Minibinder variants against a lactose phosphotransferase system repressor

An exposed methionine stands out from a helix at this site, close to a histidine and a cluster of arginines. The target is the lactose phosphotransferase system repressor from Actinomycetes, and the binder is a helical protein of 93 residues. All structures and binding outcomes here are computed rather than measured.

Target sequence: MTAQEPPQEPSQEPPQEPPQEPQRGARATRQQRQRLIVDHVLARGDASVAELTELTGVSLMTVHRDITELADRGILRKYHGGVSAQPSTVFESSSDFRLHAHADAKGALARAALDFLSPGMSLMLDDSTTALALARLLPRVGPMTVVTNYRLITEELRAAEDIRLILVGGEYSRTHDSWIGLSALEMIRSFSADLTVVSTSAMTADMTYHQEQEIVAIKRAMREAGSVSALLMDHSKVGRSALHRLDPVSAFDHVVLTPPVDEEVLAQLRQLTDVRIAD

Starting binder: GPLAEFRAVLATLTPDELRQFAAHHADDLEDAREMAQDIERGERQVATGILEDPDGFQPTAEQVERAIRERDQVLRDLKQDAIRFRDQMRAQQ

The two are predicted to dock like this:
Amino acid sequence: MTAQEPPQEPSQEPPQEPPQEPQRGARATRQQRQRLIVDHVLARGDASVAELTELTGVSLMTVHRDITELADRGILRKYHGGVSAQPSTVFESSSDFRLHAHADAKGALARAALDFLSPGMSLMLDDSTTALALARLLPRVGPMTVVTNYRLITEELRAAEDIRLILVGGEYSRTHDSWIGLSALEMIRSFSADLTVVSTSAMTADMTYHQEQEIVAIKRAMREAGSVSALLMDHSKVGRSALHRLDPVSAFDHVVLTPPVDEEVLAQLRQLTDVRIAD
Amino acid sequence: GPLAEFRAVLATLTPDELRQFAAHHADDLEDAREMAQDIERGERQVATGILEDPDGFQPTAEQVERAIRERDQVLRDLKQDAIRFRDQMRAQQ
Repeated sequence: MTAQEPPQEPSQEPPQEPPQEPQRGARATRQQRQRLIVDHVLARGDASVAELTELTGVSLMTVHRDITELADRGILRKYHGGVSAQPSTVFESSSDFRLHAHADAKGALARAALDFLSPGMSLMLDDSTTALALARLLPRVGPMTVVTNYRLITEELRAAEDIRLILVGGEYSRTHDSWIGLSALEMIRSFSADLTVVSTSAMTADMTYHQEQEIVAIKRAMREAGSVSALLMDHSKVGRSALHRLDPVSAFDHVVLTPPVDEEVLAQLRQLTDVRIAD
Repeated sequence: GPLAEFRAVLATLTPDELRQFAAHHADDLEDAREMAQDIERGERQVATGILEDPDGFQPTAEQVERAIRERDQVLRDLKQDAIRFRDQMRAQQ
């Protein structure tokens, strides 16, 4: 009998013989402890340091080190006395976190955006994981040119022979996993694409926002470089704002949203631009 | 104390057993090392009143003492893990 591959289901669940008390008073491994912190904060929105010491059963000094490590990796946002879940109005979540958030909604947005595409077009894609979801569908559309500053889109498309891939270079951002800065901005402004697709962090009925001014500059330049522009936003981003205004909603030729969307907000948006619901 | 007791158990491991134990418990050993550094820094801050933590954290004497008790328990747990690992390795022979 050969070495076998176990037929697996949720293979990461270990057998549970004794009841696990470690969240209250027994020592968990560093990984288990940090996972417990992350799960708690994501479920509740935030947590104080005092709450986390009770949750984990470790000393306050150990909790302080844990939240500092988690914040340094962009998983949580540390503030005086506690931590909060992303998103922040002043700091965007990491690319790794965003890649896993709302994956079904991003797939729906991507499929709806195929309505704007035809073979032979030039397409500009930003560094959003929503734009990555669209990029994954592009080989099925046919020949096209794709311009992007997002490393994961370049990895997705580099083997697609029918796609002419242009990477916007510049200064690499570890947090965004993309190229940004003045050189990237100047290169973006040198293009005239048929369609630009962007996503951002937050929007209201009339305005779009991002936490970071440098990212606003890049996304705005990309919108301006496209003859037609489409904004793809999942429902969790609607009804929110952030420190920097990007563009009015009316500056986008198309807005694609996932449900649910407040009917009053949807009516207001439709007075400003073409709005489509992806489901 | 607990560190000396842990080291005494490690001294009973063969070099191959020690290498395998260290690899299997690398995360816990690193965590214990960092706890010791945190305690040393905290003890200096309590004694001097001078902030040394770059994040602005300044522990009280009580918080340092709780961290010491935590470290001691971690070392006792690591000692038991090393004993269990040694016994399991030798039972497989």

At the start, acidic residues on the binder's second helix pair with target Arg27, Arg30, Arg33 and Arg65. Binder Phe57, Pro59 and Ala67 surround target Met61, while binder Glu70 hydrogen-bonds to target Ser59 and Thr62. Each trial modifies the current lead and is compared with it.

The predicted effect of V74T on affinity is negligible. Binder Val74, in the third helix, rests against target Arg27, and threonine offers a hydrogen bond instead, apparently an even trade. Valine stays.

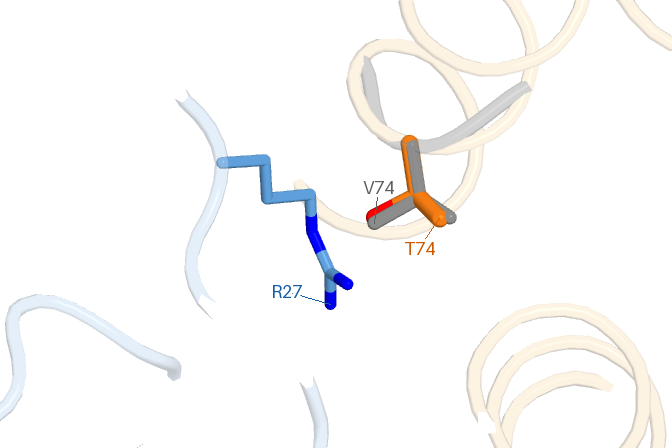
V74T beside target Arg27, with the old side chain gray, the new one orange and the target residue blue. Only one of the repeated predictions is pictured each time, with dashes for its possible hydrogen bonds; some don't hold up in repeat predictions, and the text doesn't count them.

As a result of D27E, predicted affinity decreases. Binder Asp27, in the second helix, only grazes target Gln31. The glutamate variant cannot be placed reliably, so contacts do not explain the loss, and aspartate stays.

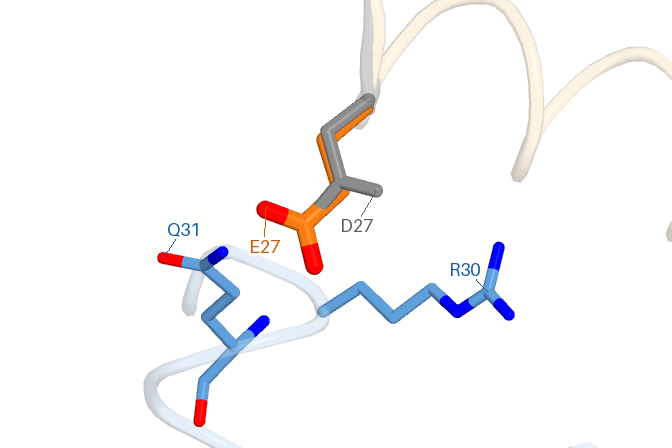
D27E overlaid on the earlier pose, with target Arg30 and Gln31.

For binding the target, R66D is predicted to make the binder superior to the current lead. In the third helix, arginine brushes target Ser59, while aspartate brushes Ser59 and Leu60. Binder Asp28 loses its salt bridge to target Arg27, but a negative charge at position 66 may better suit this arginine-rich site. R66D is carried forward.

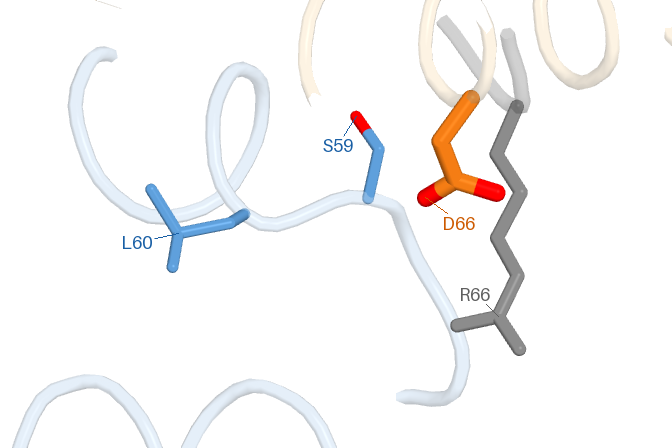
R66D with target Ser59 and Leu60.

The computed verdict on P59L is worse binding. Leucine presses on target Met61 more fully than the loop proline does, but nearby binder Asp55 loses its links to target Thr68 and Lys78. Proline may hold the loop in shape, and it stays.

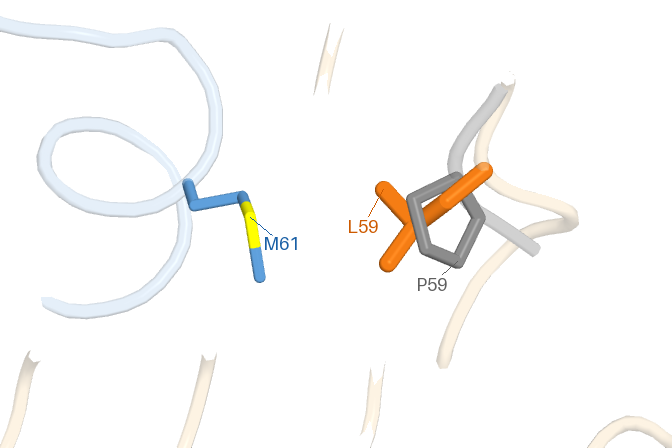
P59L with target Met61.

No effect on affinity is expected from D81E+Q88L. Late in the third helix, binder Asp81 skims target Gln23, Arg24 and Gly25, and binder Gln88 skims Gln23. Neither replacement keeps a steady contact, suggesting that these light touches matter little. The pair is dropped.

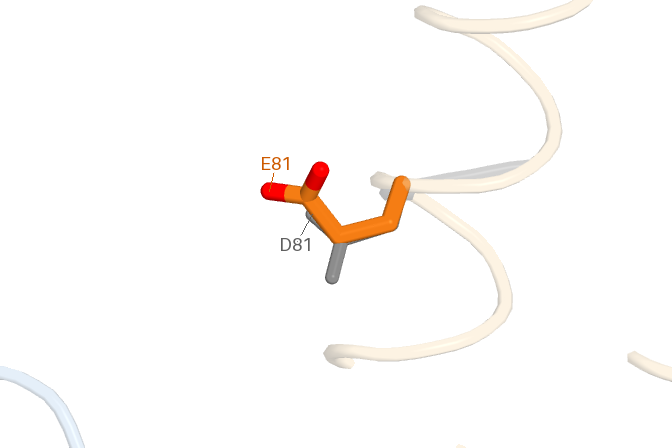
D81E, with no target residue close enough to draw.

With D66F+A67I, predicted affinity falls sharply. Binder Asp66 lies near target Ser59 and Leu60, and binder Ala67 sits against target Met61. The variant has no reliable pose. Crowding at Met61 or the lost charge could be responsible, and neither mutation is kept.

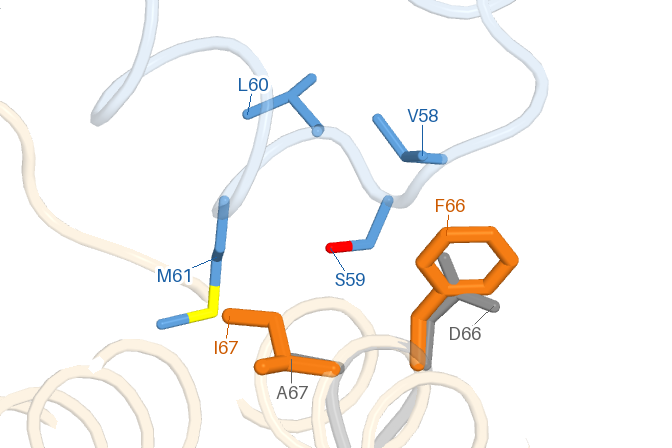
D66F+A67I overlaid on the earlier pose, with target Val58, Ser59, Leu60 and Met61.

In modelled binding, V64I leaves the binder on par with the current lead. Either side chain at this third-helix position only just reaches target Met61. A new hydrogen bond from binder Asp27 to target Gln31 brings no evident benefit, and valine stays.

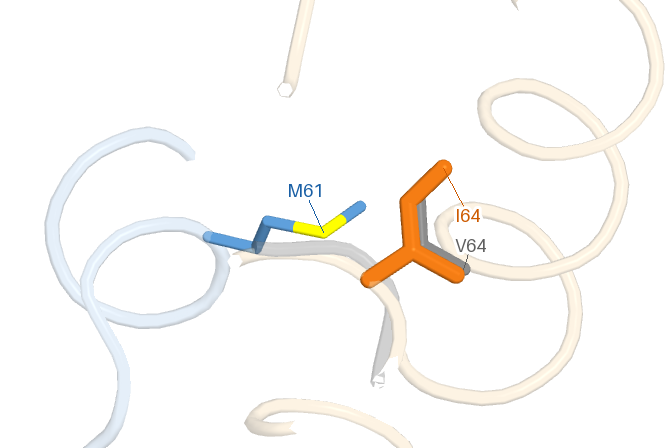
V64I with target Met61.

The verdict on D28G+Q63F is weaker predicted binding. Glycine removes a light touch on target Thr29 and may loosen the second helix. In the third helix, phenylalanine lies against target Leu60, as glutamine does. The binder shifts and its Asp55 loses a hydrogen bond to target Thr68. Neither mutation can be singled out, and both are dropped.

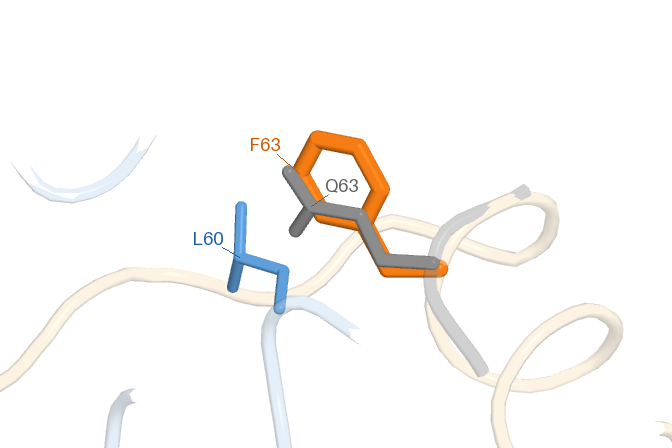
Q63F with target Leu60.

The predicted effect of D53Y on affinity is strongly beneficial. Binder Asp53, in the loop, has no steady partner, whereas tyrosine lies against target His64. As the pose adjusts, binder Asp55 gains a hydrogen bond to His64 and loses one to target Thr68, and binder Asp38 replaces Glu34 against target Arg65. Aromatic packing on the histidine plausibly drives the gain. D53Y is carried forward.

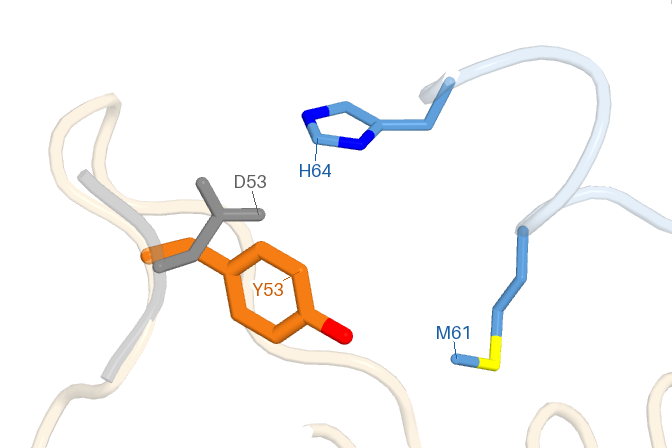
D53Y with target Met61 and His64.

After Q37E, predicted affinity holds. Neither side chain at this second-helix position steadily engages the target, so the added charge apparently finds no partner. Glutamine stays.

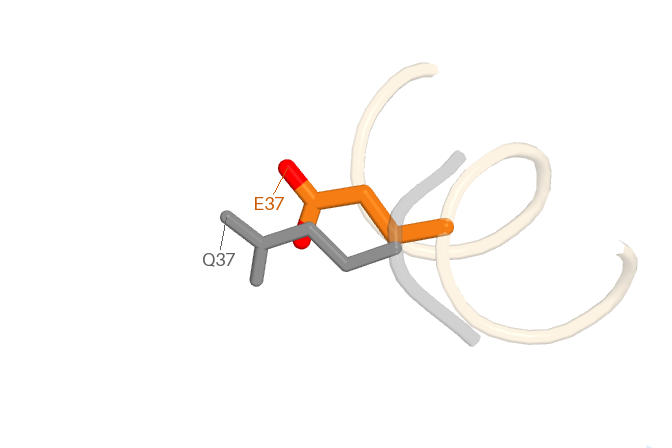
Q37E, with no target residue close enough to draw.

V74Y is expected to bind about as well as the current lead. Tyrosine leans on target Arg27, which valine only grazes in this pose, yet the fuller contact brings no clear advantage. Valine stays again.

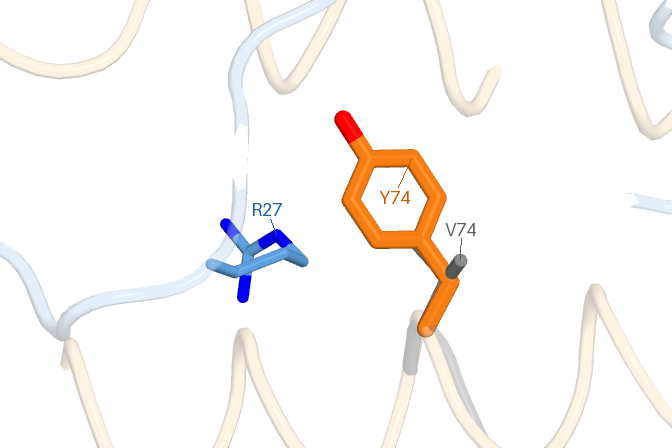
V74Y with target Arg27.

For E70Q, the computed verdict is worsened binding. Glutamine preserves the third helix's contact with target Val58 and its hydrogen bonds to Ser59, including the backbone, and Thr62. The missing charge is the likely cause, since a carboxylate accepts hydrogen bonds strongly and suits the start of a target helix. Glutamate stays.

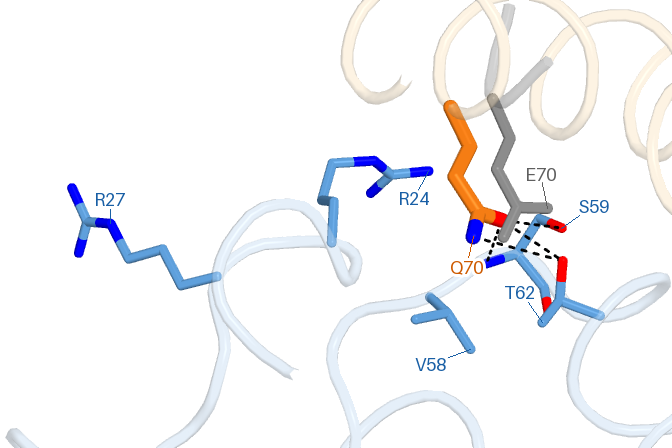
E70Q with target Arg24, Arg27, Val58, Ser59 and Thr62.

H24E has no expected effect on affinity. Neither residue at this second-helix position holds a steady target contact. The shifted pose lets binder Asp27 hydrogen-bond to the backbone of target Arg30, without clear benefit. Histidine stays.

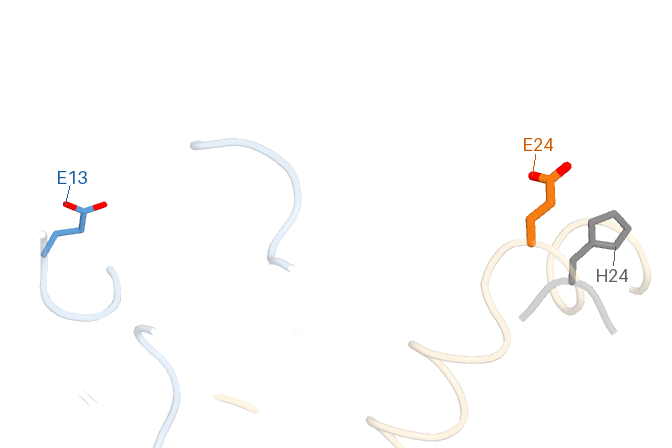
H24E with target Glu13.

As a result of G42F+Q88V, modelled affinity drops. Binder Gly42, in the second helix, grazes target Met61, but phenylalanine finds no lasting contact, and neither residue at position 88 has one. Binder Asp31 and Asp38 lose their packing against target Arg30 and Arg65, respectively. The bulky ring may displace the helix, though it is not tested alone. The pair is dropped.

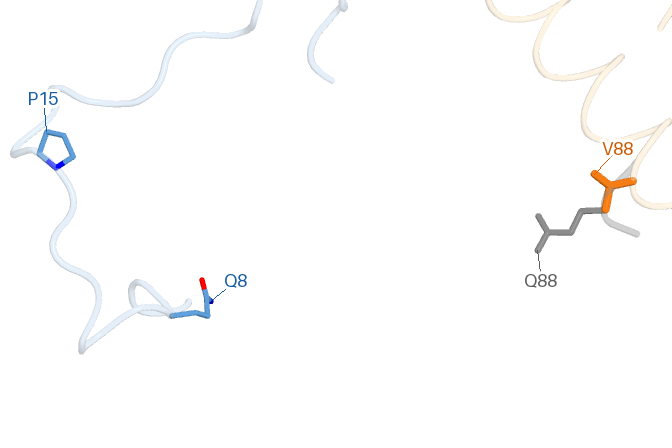
Q88V with target Gln8 and Pro15.

In predicted binding, D31E+E70N makes the binder far inferior to the current lead. In the second helix, binder Glu31 keeps aspartate's salt bridge to target Arg33 but loses its packing against Arg30. Binder Asn70 still bonds to target Thr62 and the Ser59 backbone, but no longer to the serine side chain. A shorter, neutral residue at 70 is a plausible cause, though not an isolated one. The lead is unchanged.

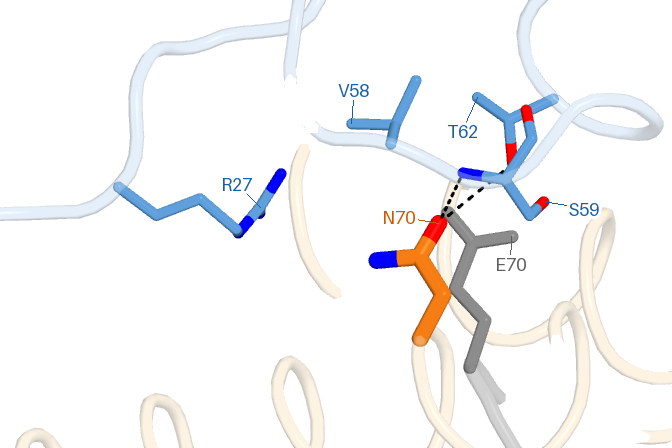
E70N with target Arg27, Val58, Ser59 and Thr62.

The verdict on I39R+D66R is much worse predicted binding. In the second helix, Arg39 loses isoleucine's light contact with target Met61, and binder Val64 also comes away from that methionine. Binder Arg66 skims target Gly57 as well as the Ser59 that aspartate touches. Charge repulsion and poorer cover of Met61 may both contribute, and neither mutation is kept.

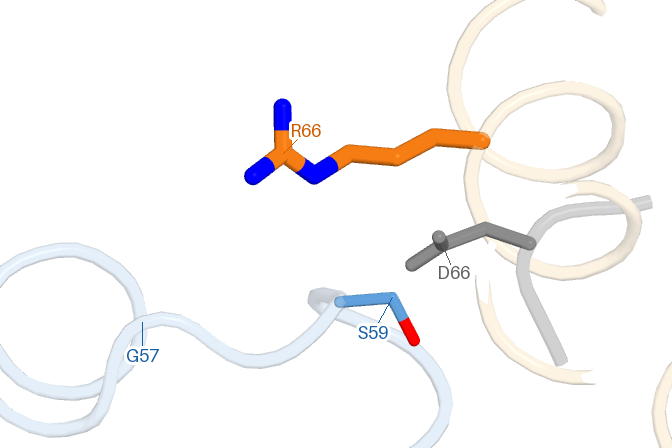
D66R with target Gly57 and Ser59.

The expected effect of H25W+D31E on affinity is beneficial. Binder His25, in the second helix, has no steady partner, while tryptophan lies against target Pro22 and Arg24. Binder Glu31 keeps aspartate's contacts with target Arg30 and Arg33, although it nears the like charge of target Asp66. Binder Met35 also settles against target Arg65. The broad tryptophan ring is a plausible source of the gain, but only the pair can be credited, and both mutations are kept.

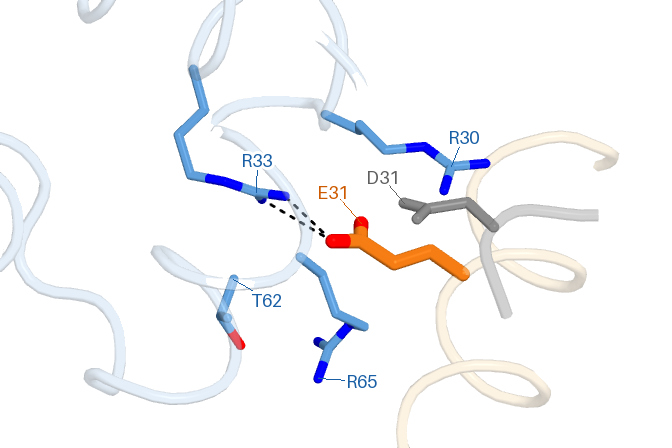
D31E with target Arg30, Arg33, Thr62 and Arg65.

The best design overall is H25W+D31E+D53Y+R66D. Its interface is modelled with confidence, and it is predicted to bind far better than the start.

Final binder: GPLAEFRAVLATLTPDELRQFAAHWADDLEEAREMAQDIERGERQVATGILEYPDGFQPTAEQVEDAIRERDQVLRDLKQDAIRFRDQMRAQQ

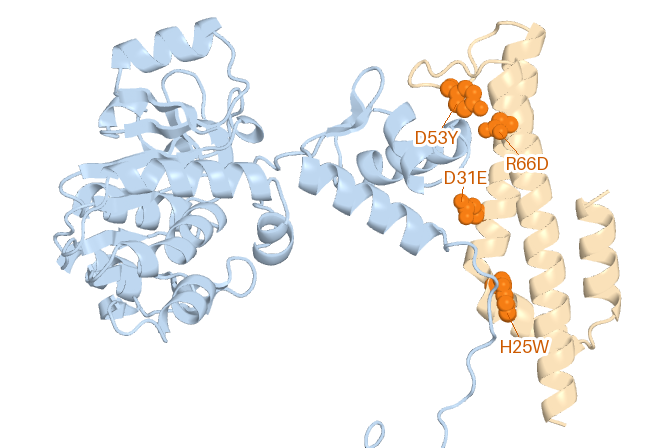
The final complex, with the target pale blue, the binder pale orange and the side chains that differ from the start as orange spheres.

The predictions favor a binder that covers target Leu60, Met61 and His64 with aromatic and compact nonpolar side chains. Binder Tyr53 meets the histidine, Phe57 spans the patch, and Pro59, Val64 and Ala67 enclose the methionine. Around this patch they favor acids: binder Glu70 at target Ser59 and Thr62, binder Asp55 at target His64 and Lys78, aspartate at 66, and carboxylates at 27, 28, 31, 34 and 38 facing the target's arginines. Tryptophan at 25, favored together with Glu31, extends the interface to target Pro22 and Arg24.

Binder positions 24, 37, 64, 74 and 81 tolerate the substitutions tried, without predicted gain. The predictions argue against neutralizing binder Glu70, lengthening Asp27, putting leucine in place of Pro59 or having arginine at 66. On the less certain evidence of paired mutations, they also disfavor glycine at 28, arginine at 39 and added bulk at 42, 63, 66 or 67.